Client: The target is the ribonuclease P protein component from Thermodesulfobacteriota: MSRLSEQNEKPFRASHPCQPEKEGPLAAYRLDQRFRPCERLRRRREFDRVYQKGRRLYLPYLKVLLLPNDLGYARLGLSVSRKFGKAVKRNRAKRILREIFRRHKELFPASHDVVLAPRTEILNKRQEEILADLQKLFEKYEKNRSHTHKTL

The starting minibinder is: MNEFYEKSLELLEEFAEEKGVNLDIDFVEELLEETLEEFEEEEGDNGDLVDFLEWVQDRLDDYYEPTPENEALSELLEEVMDYVEDEEEAEEQ

Backbone model:
């Protein structure tokens, strides 16, 4: 019955993205694991800025681009081209990367726009391996930023 | 409406019927319309039907909660995209 799918498809107050949760920490635990609209890069202009000005970091199965922003939180863009594979494989890669971001937002550098461009090999990686690789990659990035900034 | 809107709706209805999936037609039309506005602004004349369908799926997955209905629609979009990509490859042969 089509009327049963009236779940107010519009996001709740899309004009209020990423408002911090002020509820008790235990009560808000599940809500902090959402991929919120304000945390998404979607516009071509935003991707182009990251590709043109961002720092490129590499894993064998994933290109990571990082561009500072002034938002106080990380935003995620996914770049999965048709060269990656068929739509089912592209969607699997997107779901893997979205889940990592949702559940481990603290891993990502704050105040950065992050673009992830995977290769097909990511489909053969365990989530724990991807997390460990990203943690090392971002820790090295943050250490080098502090060093470079200090020399200026 | 635009050719991408009409073809997408046609294919979604066909695939939903084959799978026995009930579509919320009003929601699907709204999703397609909103996506088309953004797609035309961002891609202009550069995108094709598969690009448009991927924009539709991304909007669905990014902006709406993963209800069973929305997950079923996202899977349907995936099947439609695979079908269109397969048709494009056959025409190249």
């Amino acid at each position: 019955m089509s009327r049963l799918s009236e779940q107010n498809e519009k996001p709740f107050r899309a004009s209020h993205p990423c408002q911090p949760e002020k509820e008790g920490p235990l009560a808000a635990y599940r809500l902090d694991q959402r991929f919120r609209p304000c945390e998404r890069l979607r516009r071509r202009r935003e991707f182009d800025r990251v590709y043109q000005k961002g720092r490129r970091l590499y894993l064998p199965y994933l290109k990571v681009l990082l561009l500072p922003n002034d938002l106080g939180y990380a935003r995620l863009g996914l770049s999965v081209s048709r060269k990656f594979g068929k739509a089912v494989k592209r969607n699997r890669a997107k779901r893997i990367l979205r889940e990592i971001f949702r559940r481990h937002k603290e891993l990502f550098p704050a105040s950065h726009d992050v673009v992830l461009a995977p290769r097909t090999e990511i489909l053969n990686k365990r989530q724990e391996e991807i997390l460990a690789d990203l943690q090392k990659l971002f820790e090295k990035y943050e250490k080098n930023r502090s060093h470079t900034h200090k020399t200026l | 409406m635009n050719e991408f809107y009409e073809k997408s709706l046609e294919l979604l209805e066909e695939f939903a019927e084959e799978k026995g999936v009930n579509l919320d037609i009003d929601f699907v039309e709204e999703l397609l319309e909103e996506t088309l506005e953004e797609f035309e602004e961002e891609e202009g004349d550069n995108g094709d039907l598969v690009d448009f369908l991927e924009w539709v799926q991304d909007r669905l997955d990014d902006y709406y909660e993963p209800t069973p209905e929305n997950e079923a629609l996202s899977e349907l979009l995936e099947e439609v995209m695979d079908y269109v990509e397969d048709e494009e490859e056959a025409e190249e042969q």

Consultant: Every structure and binding effect here is a computed prediction, not a laboratory measurement.

Client: Does D61N+E85R hurt binding?

Consultant: Yes, predicted binding drops sharply, leaving no reliable pose. In the starting binder, D61 on helix 3 forms a salt bridge with target R98, and E85 on helix 4 with target R90. Asparagine removes a negative charge, while arginine probably brings repulsion near R90.

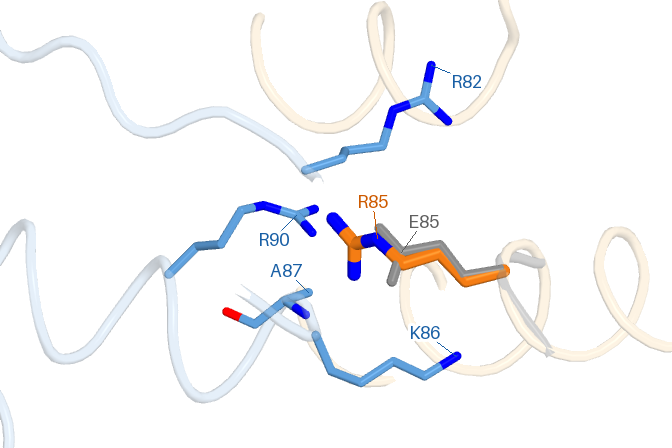
E85R on the starting pose near target R82, K86, A87 and R90, with the old side chain gray, the new one orange and target residues blue. Each close-up shows one of several predicted models, with close polar atoms joined by dashes; some don't hold up in repeat predictions, and the text doesn't count them.

Client: Does L23F+E42R+R59Q+E69N improve complementarity with the target?

Consultant: No, predicted binding worsens. Binder E42, on helix 2, pairs with target R43 and hydrogen-bonds with target R44. As arginine it only grazes R44, and binder E43 loses its bridge to R44 too. Charge reversal is the likeliest cause, since the other substituted positions make no steady contact.

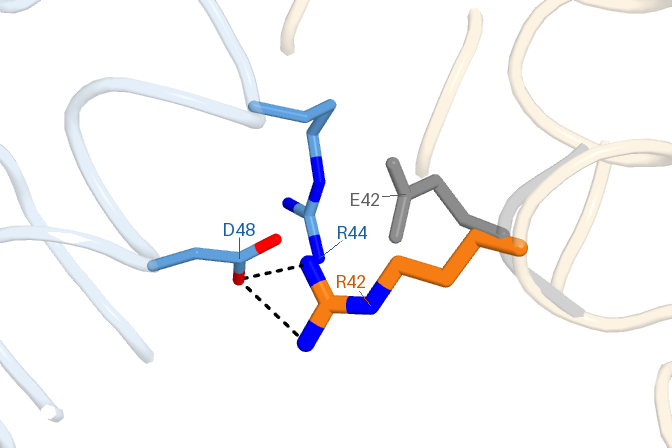
E42R beside target R44 and D48.

Client: What does E43Y+D58Y+D61E+D62S do to binding?

Consultant: It greatly weakens predicted binding, and no dependable pose emerges. Binder E43 normally pairs with target R44, while helix 3 sets D58 against target K94 and R98, and D62 against target R40 and R98. D61E keeps its charge, so neutralizing the others seems the more probable problem.

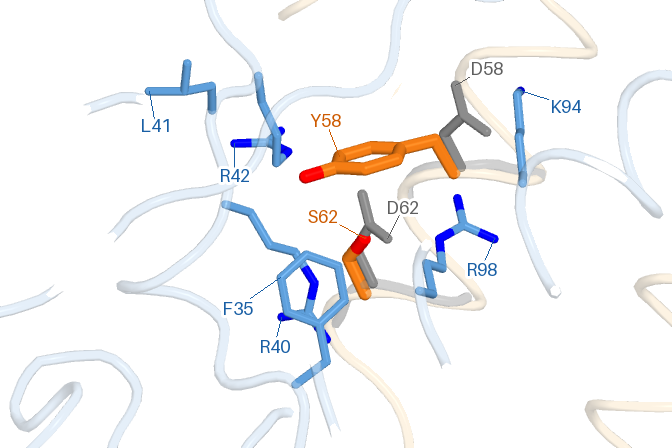
D58Y and D62S on the starting pose, near target R40, R42, K94 and R98.

Client: Does E43K+D62W+Y63V+Y64G hurt binding?

Consultant: Yes, the prediction is weaker, and the binder shifts. Its K43 loses touch with target R44. W62 rests against target R42, R43 and F47 instead of bridging to R40 and R98. V63 gives up tyrosine's hold on target R42 for a backbone hydrogen bond to R40, and G64 leaves target E9. The new packing apparently cannot replace the lost charge pairs.

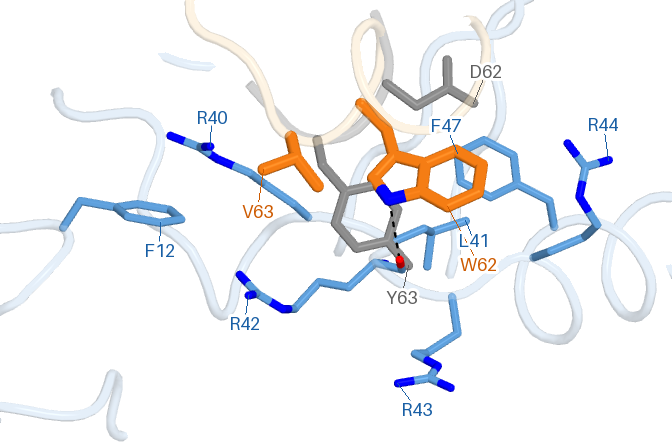
D62W and Y63V among target R40, R42, R43 and F47.

Client: Does V50F+D62N improve the fit?

Consultant: No, predicted binding is far worse, with no trustworthy pose. Binder V50 lies against target R82, where phenylalanine may be too bulky. Asparagine at 62 preserves aspartate's shape but cannot form salt bridges with target R40 and R98. Either could be responsible.

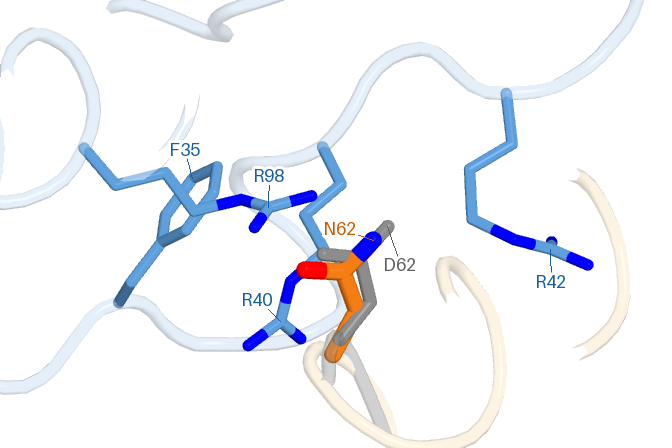
D62N on the starting pose, near target F35, R40, R42 and R98.

Client: What does E38F+E69P do to binding?

Consultant: Nothing notable; predicted binding holds steady despite a shifted pose. On binder helix 2, F38 gives up glutamate's bridges to target R42 and R43 and merely brushes R43, while P69 has no lasting contact. The contacts don't explain why that loss is tolerated.

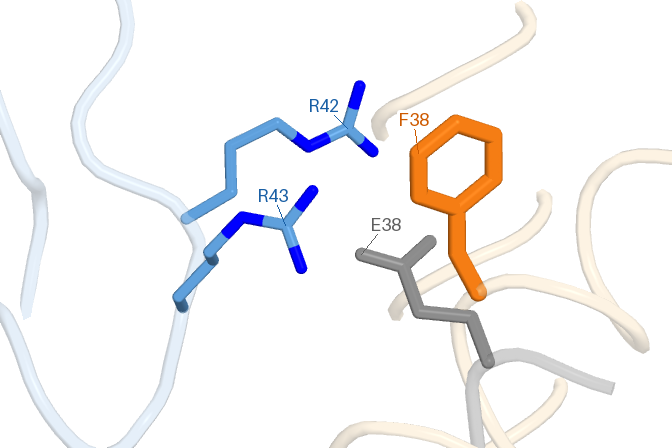
E38F beside target R42 and R43.

Client: Does F27L+R59A hurt binding?

Consultant: No, predicted binding is essentially unchanged. Binder L27 loses phenylalanine's contact with target E9, and A59 removes a positive charge near target R42. Both effects may be small, or they may cancel.

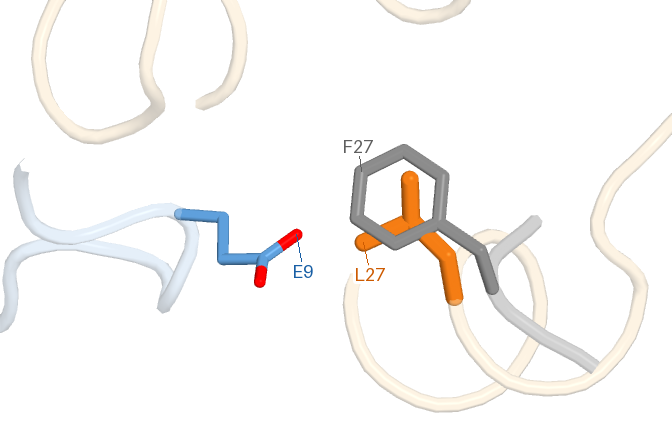
F27L near target E9.

Client: Does E88D improve complementarity?

Consultant: No, predicted binding stays level. The shorter acid on helix 4 no longer reaches target R82, and binder Y63 stops packing against target R42. Binder D48 and D51 also pair with R82, which may make this bridge dispensable.

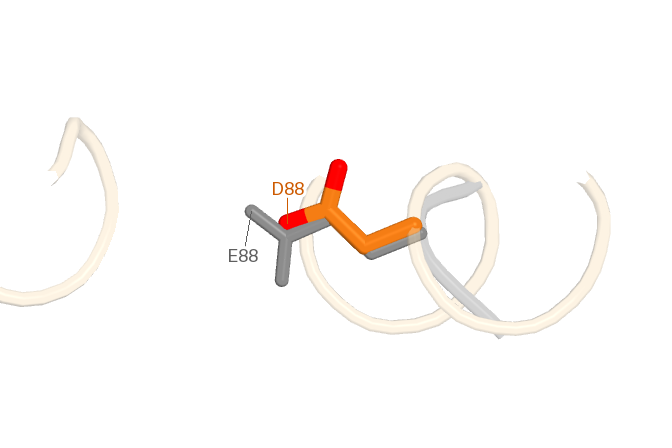
E88D, with no target residue close enough to draw.

Client: What does D48R+Y64F+E78D+D86Q do to binding?

Consultant: It weakens predicted binding severely, and no credible pose remains. The binder's loop residue D48 pairs with target R82, so arginine there probably repels. On helix 4, Q86 cannot keep the salt bridge to target K86, and D78 shortens a side chain that lies on target A87 and V88. The effect of Y64F, near target E9, cannot be separated out.

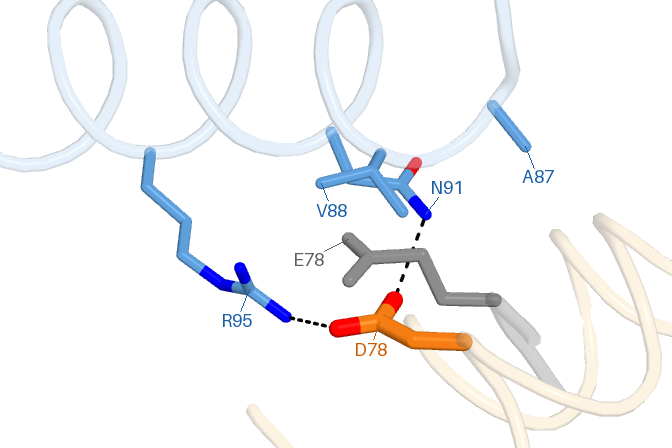
E78D near target A87, V88, N91 and R95.

Client: Does E54D+D61L+D82E+E88D hurt binding?

Consultant: No, it is predicted to help, and this design becomes the current lead. Binder D54 keeps the bridges to target R90 and K94, while L61 trades its bridge to target R98 for packing against it. The longer E82 lies along target K86, A87 and V88, hydrogen-bonding to the backbone of A87 and now V88. D88 lets go of target R82, but binder E85 picks it up. E88D is neutral alone, so the gain probably involves the others.

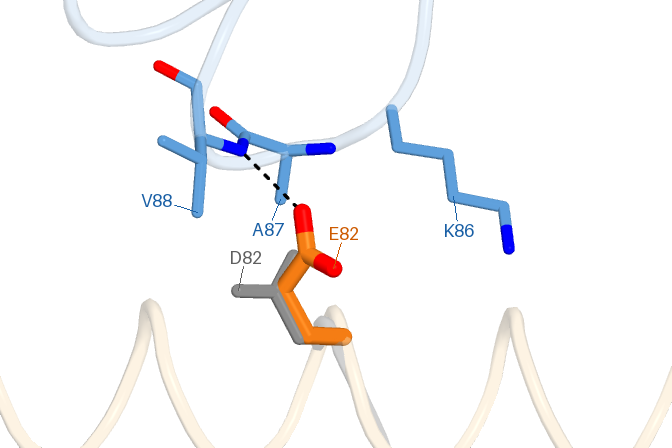
D82E beside target K86, A87 and V88.

Client: Does E42D improve the fit of the current lead?

Consultant: Yes, predicted binding improves, and the mutation is kept. Binder D42 retains the hydrogen bonds with target R44, now packs against it as well, and forms a salt bridge with target R43 that glutamate lacks in the preceding lead. The pose shifts, and binder E41 also pairs with R43. The shorter acid seems to seat helix 2 more snugly.

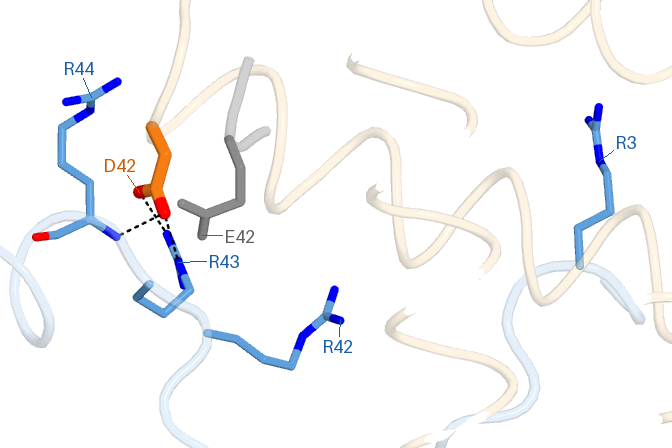
E42D beside target R42, R43 and R44.

Client: What does E29K+E78V do to binding?

Consultant: It strengthens predicted binding, so both mutations join the current lead. Binder position 29 has no steady contact before or after. V78 exchanges glutamate's hydrogen bond to target N91 for packing against N91, A87 and V88, a largely nonpolar patch that plausibly suits valine. Binder L61 and E71 also gain contact with target R95, and Y64 with target F12.

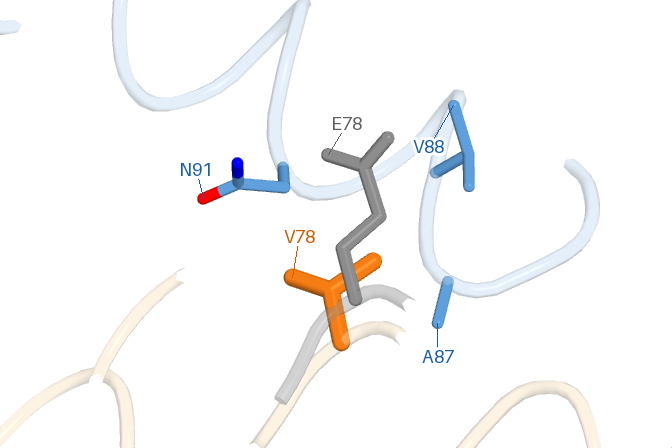
E78V against target A87, V88 and N91.

Client: Does D42E+E65P+V78I+M81Q hurt binding?

Consultant: Yes, predicted binding falls and the pose moves. Binder E42 stops packing against target R44, P65 loses a bridge to target R34, and D54 loses target K94. I78 and Q81 keep their predecessors' partners. Undoing the favorable aspartate at 42 probably contributes.

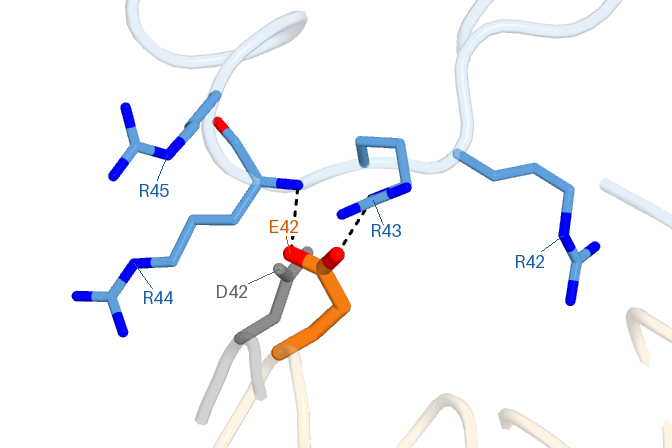
D42E beside target R42, R43, R44 and R45.

Client: Does D58Q+E65W+E82V+D86Y improve complementarity?

Consultant: No, predicted binding worsens greatly. Binder Q58 keeps only a hydrogen bond to target K94 in place of bridges to K94 and R98, and W65 merely packs against target R34. V82 loses the hydrogen bonds to the target's A87 and V88 backbone, and Y86 leaves target K86. In the shifted pose, binder D62 also loses target R40 and R42. Stripping so much negative charge likely undermines the interface.

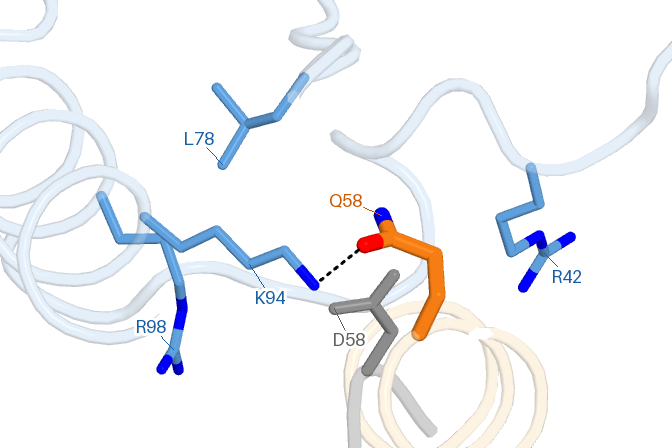
D58Q near target R42, K94 and R98.

Client: What does W55Y+V78L+E82I+E85A do to binding?

Consultant: It weakens predicted binding drastically, with no convincing pose. In the current lead, binder E82 and E85 hydrogen-bond to the target backbone around A87, and E85 also bridges to target R82 and R90. Isoleucine and alanine side chains can do neither, which is the likely cause. W55 only skims target R42, and leucine's fit at 78 is uncertain.

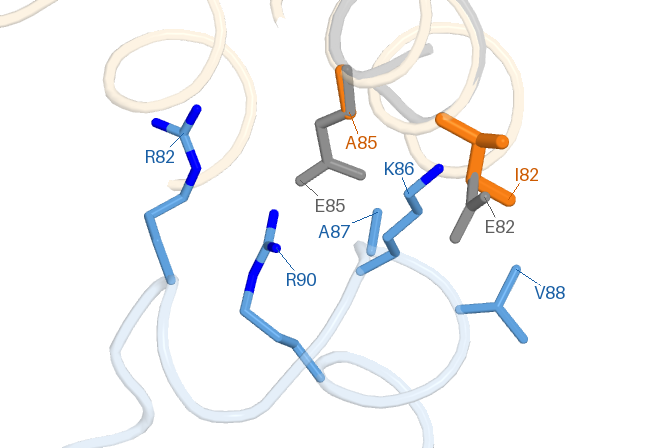
E85A and E82I on the current lead's pose, near target R82, K86, A87, V88 and R90.

Client: Does E34Y+E75Q hurt binding?

Consultant: No, the prediction improves, making this the current lead. On binder helix 2, Y34 swaps a bridge to target R13 for aromatic packing against target F12. Binder E38 engages target R42 and R43 more fully, and R59 hydrogen-bonds to the R42 backbone, although D62 loses its R42 bridge. Position 75 has no steady contact either way, so tyrosine is the likelier contributor.

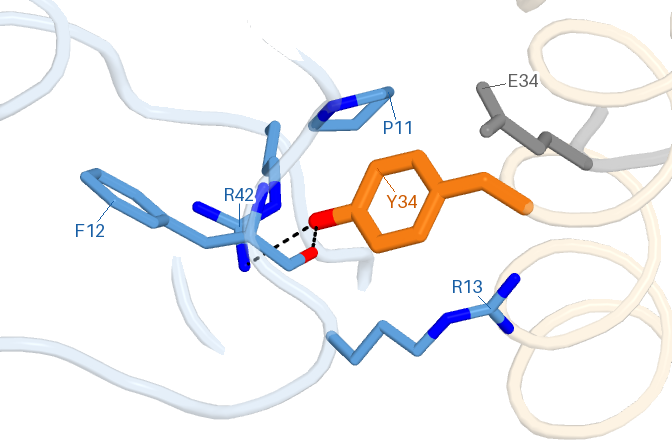
E34Y beside target P11, F12, R13 and R42.

Client: Does D42S+D62R improve the fit?

Consultant: No, predicted binding is much worse. Binder S42 barely reaches target R44, losing aspartate's hydrogen bonds and its bridge to target R43. R62 sits against target R40 and R42, placing a positive charge where aspartate pairs with R40 and R98. The pose shifts and binder E38 loses R43. Both positions appear to need their acid, though they change together here.

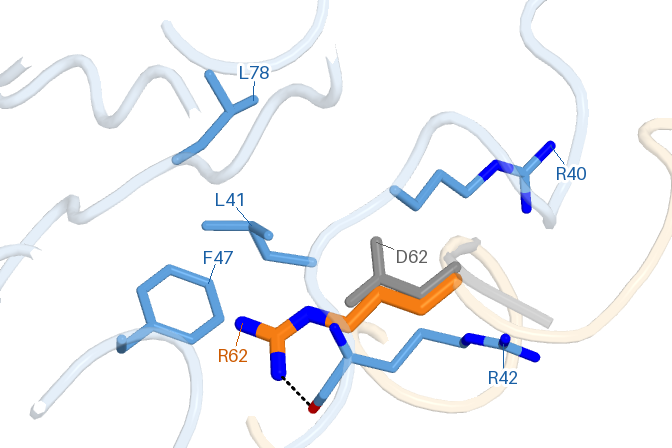
D62R near target R40, L41, R42 and F47.

Client: What does F27I do to binding?

Consultant: Nothing notable is predicted, although the pose shifts. Neither side chain at binder position 27 touches the target steadily, so the current lead stays.

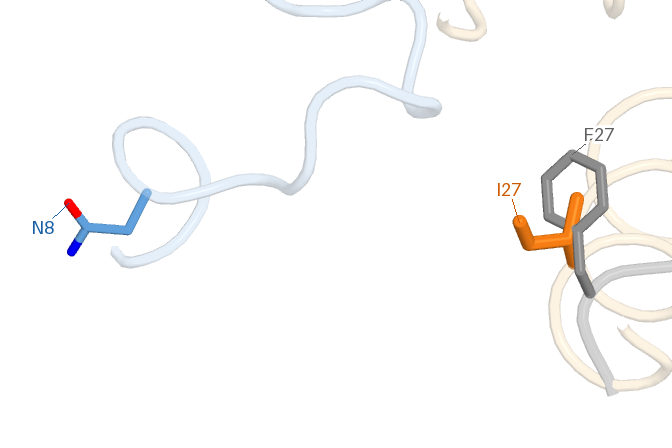
F27I near target N8.

Client: Which design is best overall?

Consultant: The one carrying E29K+E34Y+E42D+E54D+D61L+E75Q+E78V+D82E+E88D. It has a confidently modelled interface and is predicted to bind far better than the start: MNEFYEKSLELLEEFAEEKGVNLDIDFVKELLEYTLEEFEEDEGDNGDLVDFLDWVQDRLLDYYEPTPENEALSQLLVEVMEYVEDEDEAEEQ

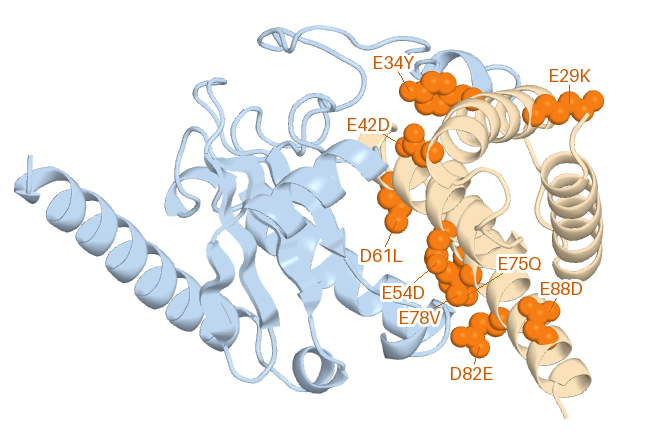
The final complex, with the target pale blue, the binder pale orange and side chains that differ from the start as orange spheres.

Client: What does this target want from a binder?

Consultant: The predictions favor acids placed against its arginines and lysines. On binder helix 2, aspartate beats glutamate at 42, facing target R43 and R44, with binder E43 alongside. On helix 3, D54, D58 and D62 meet target R90, K94, R98 and R40, while binder D48 and D51 pair with target R82. On helix 4, E82 and E85 hold the target backbone around A87, and D86 pairs with target K86.

They also favor selective packing: binder Y34 on target F12, L61 along target R95 and R98, Y63 against target P37, R40 and R42, and V78 on target A87 and V88. The mutations at 34, 61 and 78 arrive with others, so their individual value is inferred.

Avoid neutralizing or reversing the central acids. Every design that does so at binder 42, 43, 48, 58, 62, 82, 85 or 86 has weaker predicted binding, though always with other mutations present. Binder positions 27, 38, 59 and 88 look more forgiving.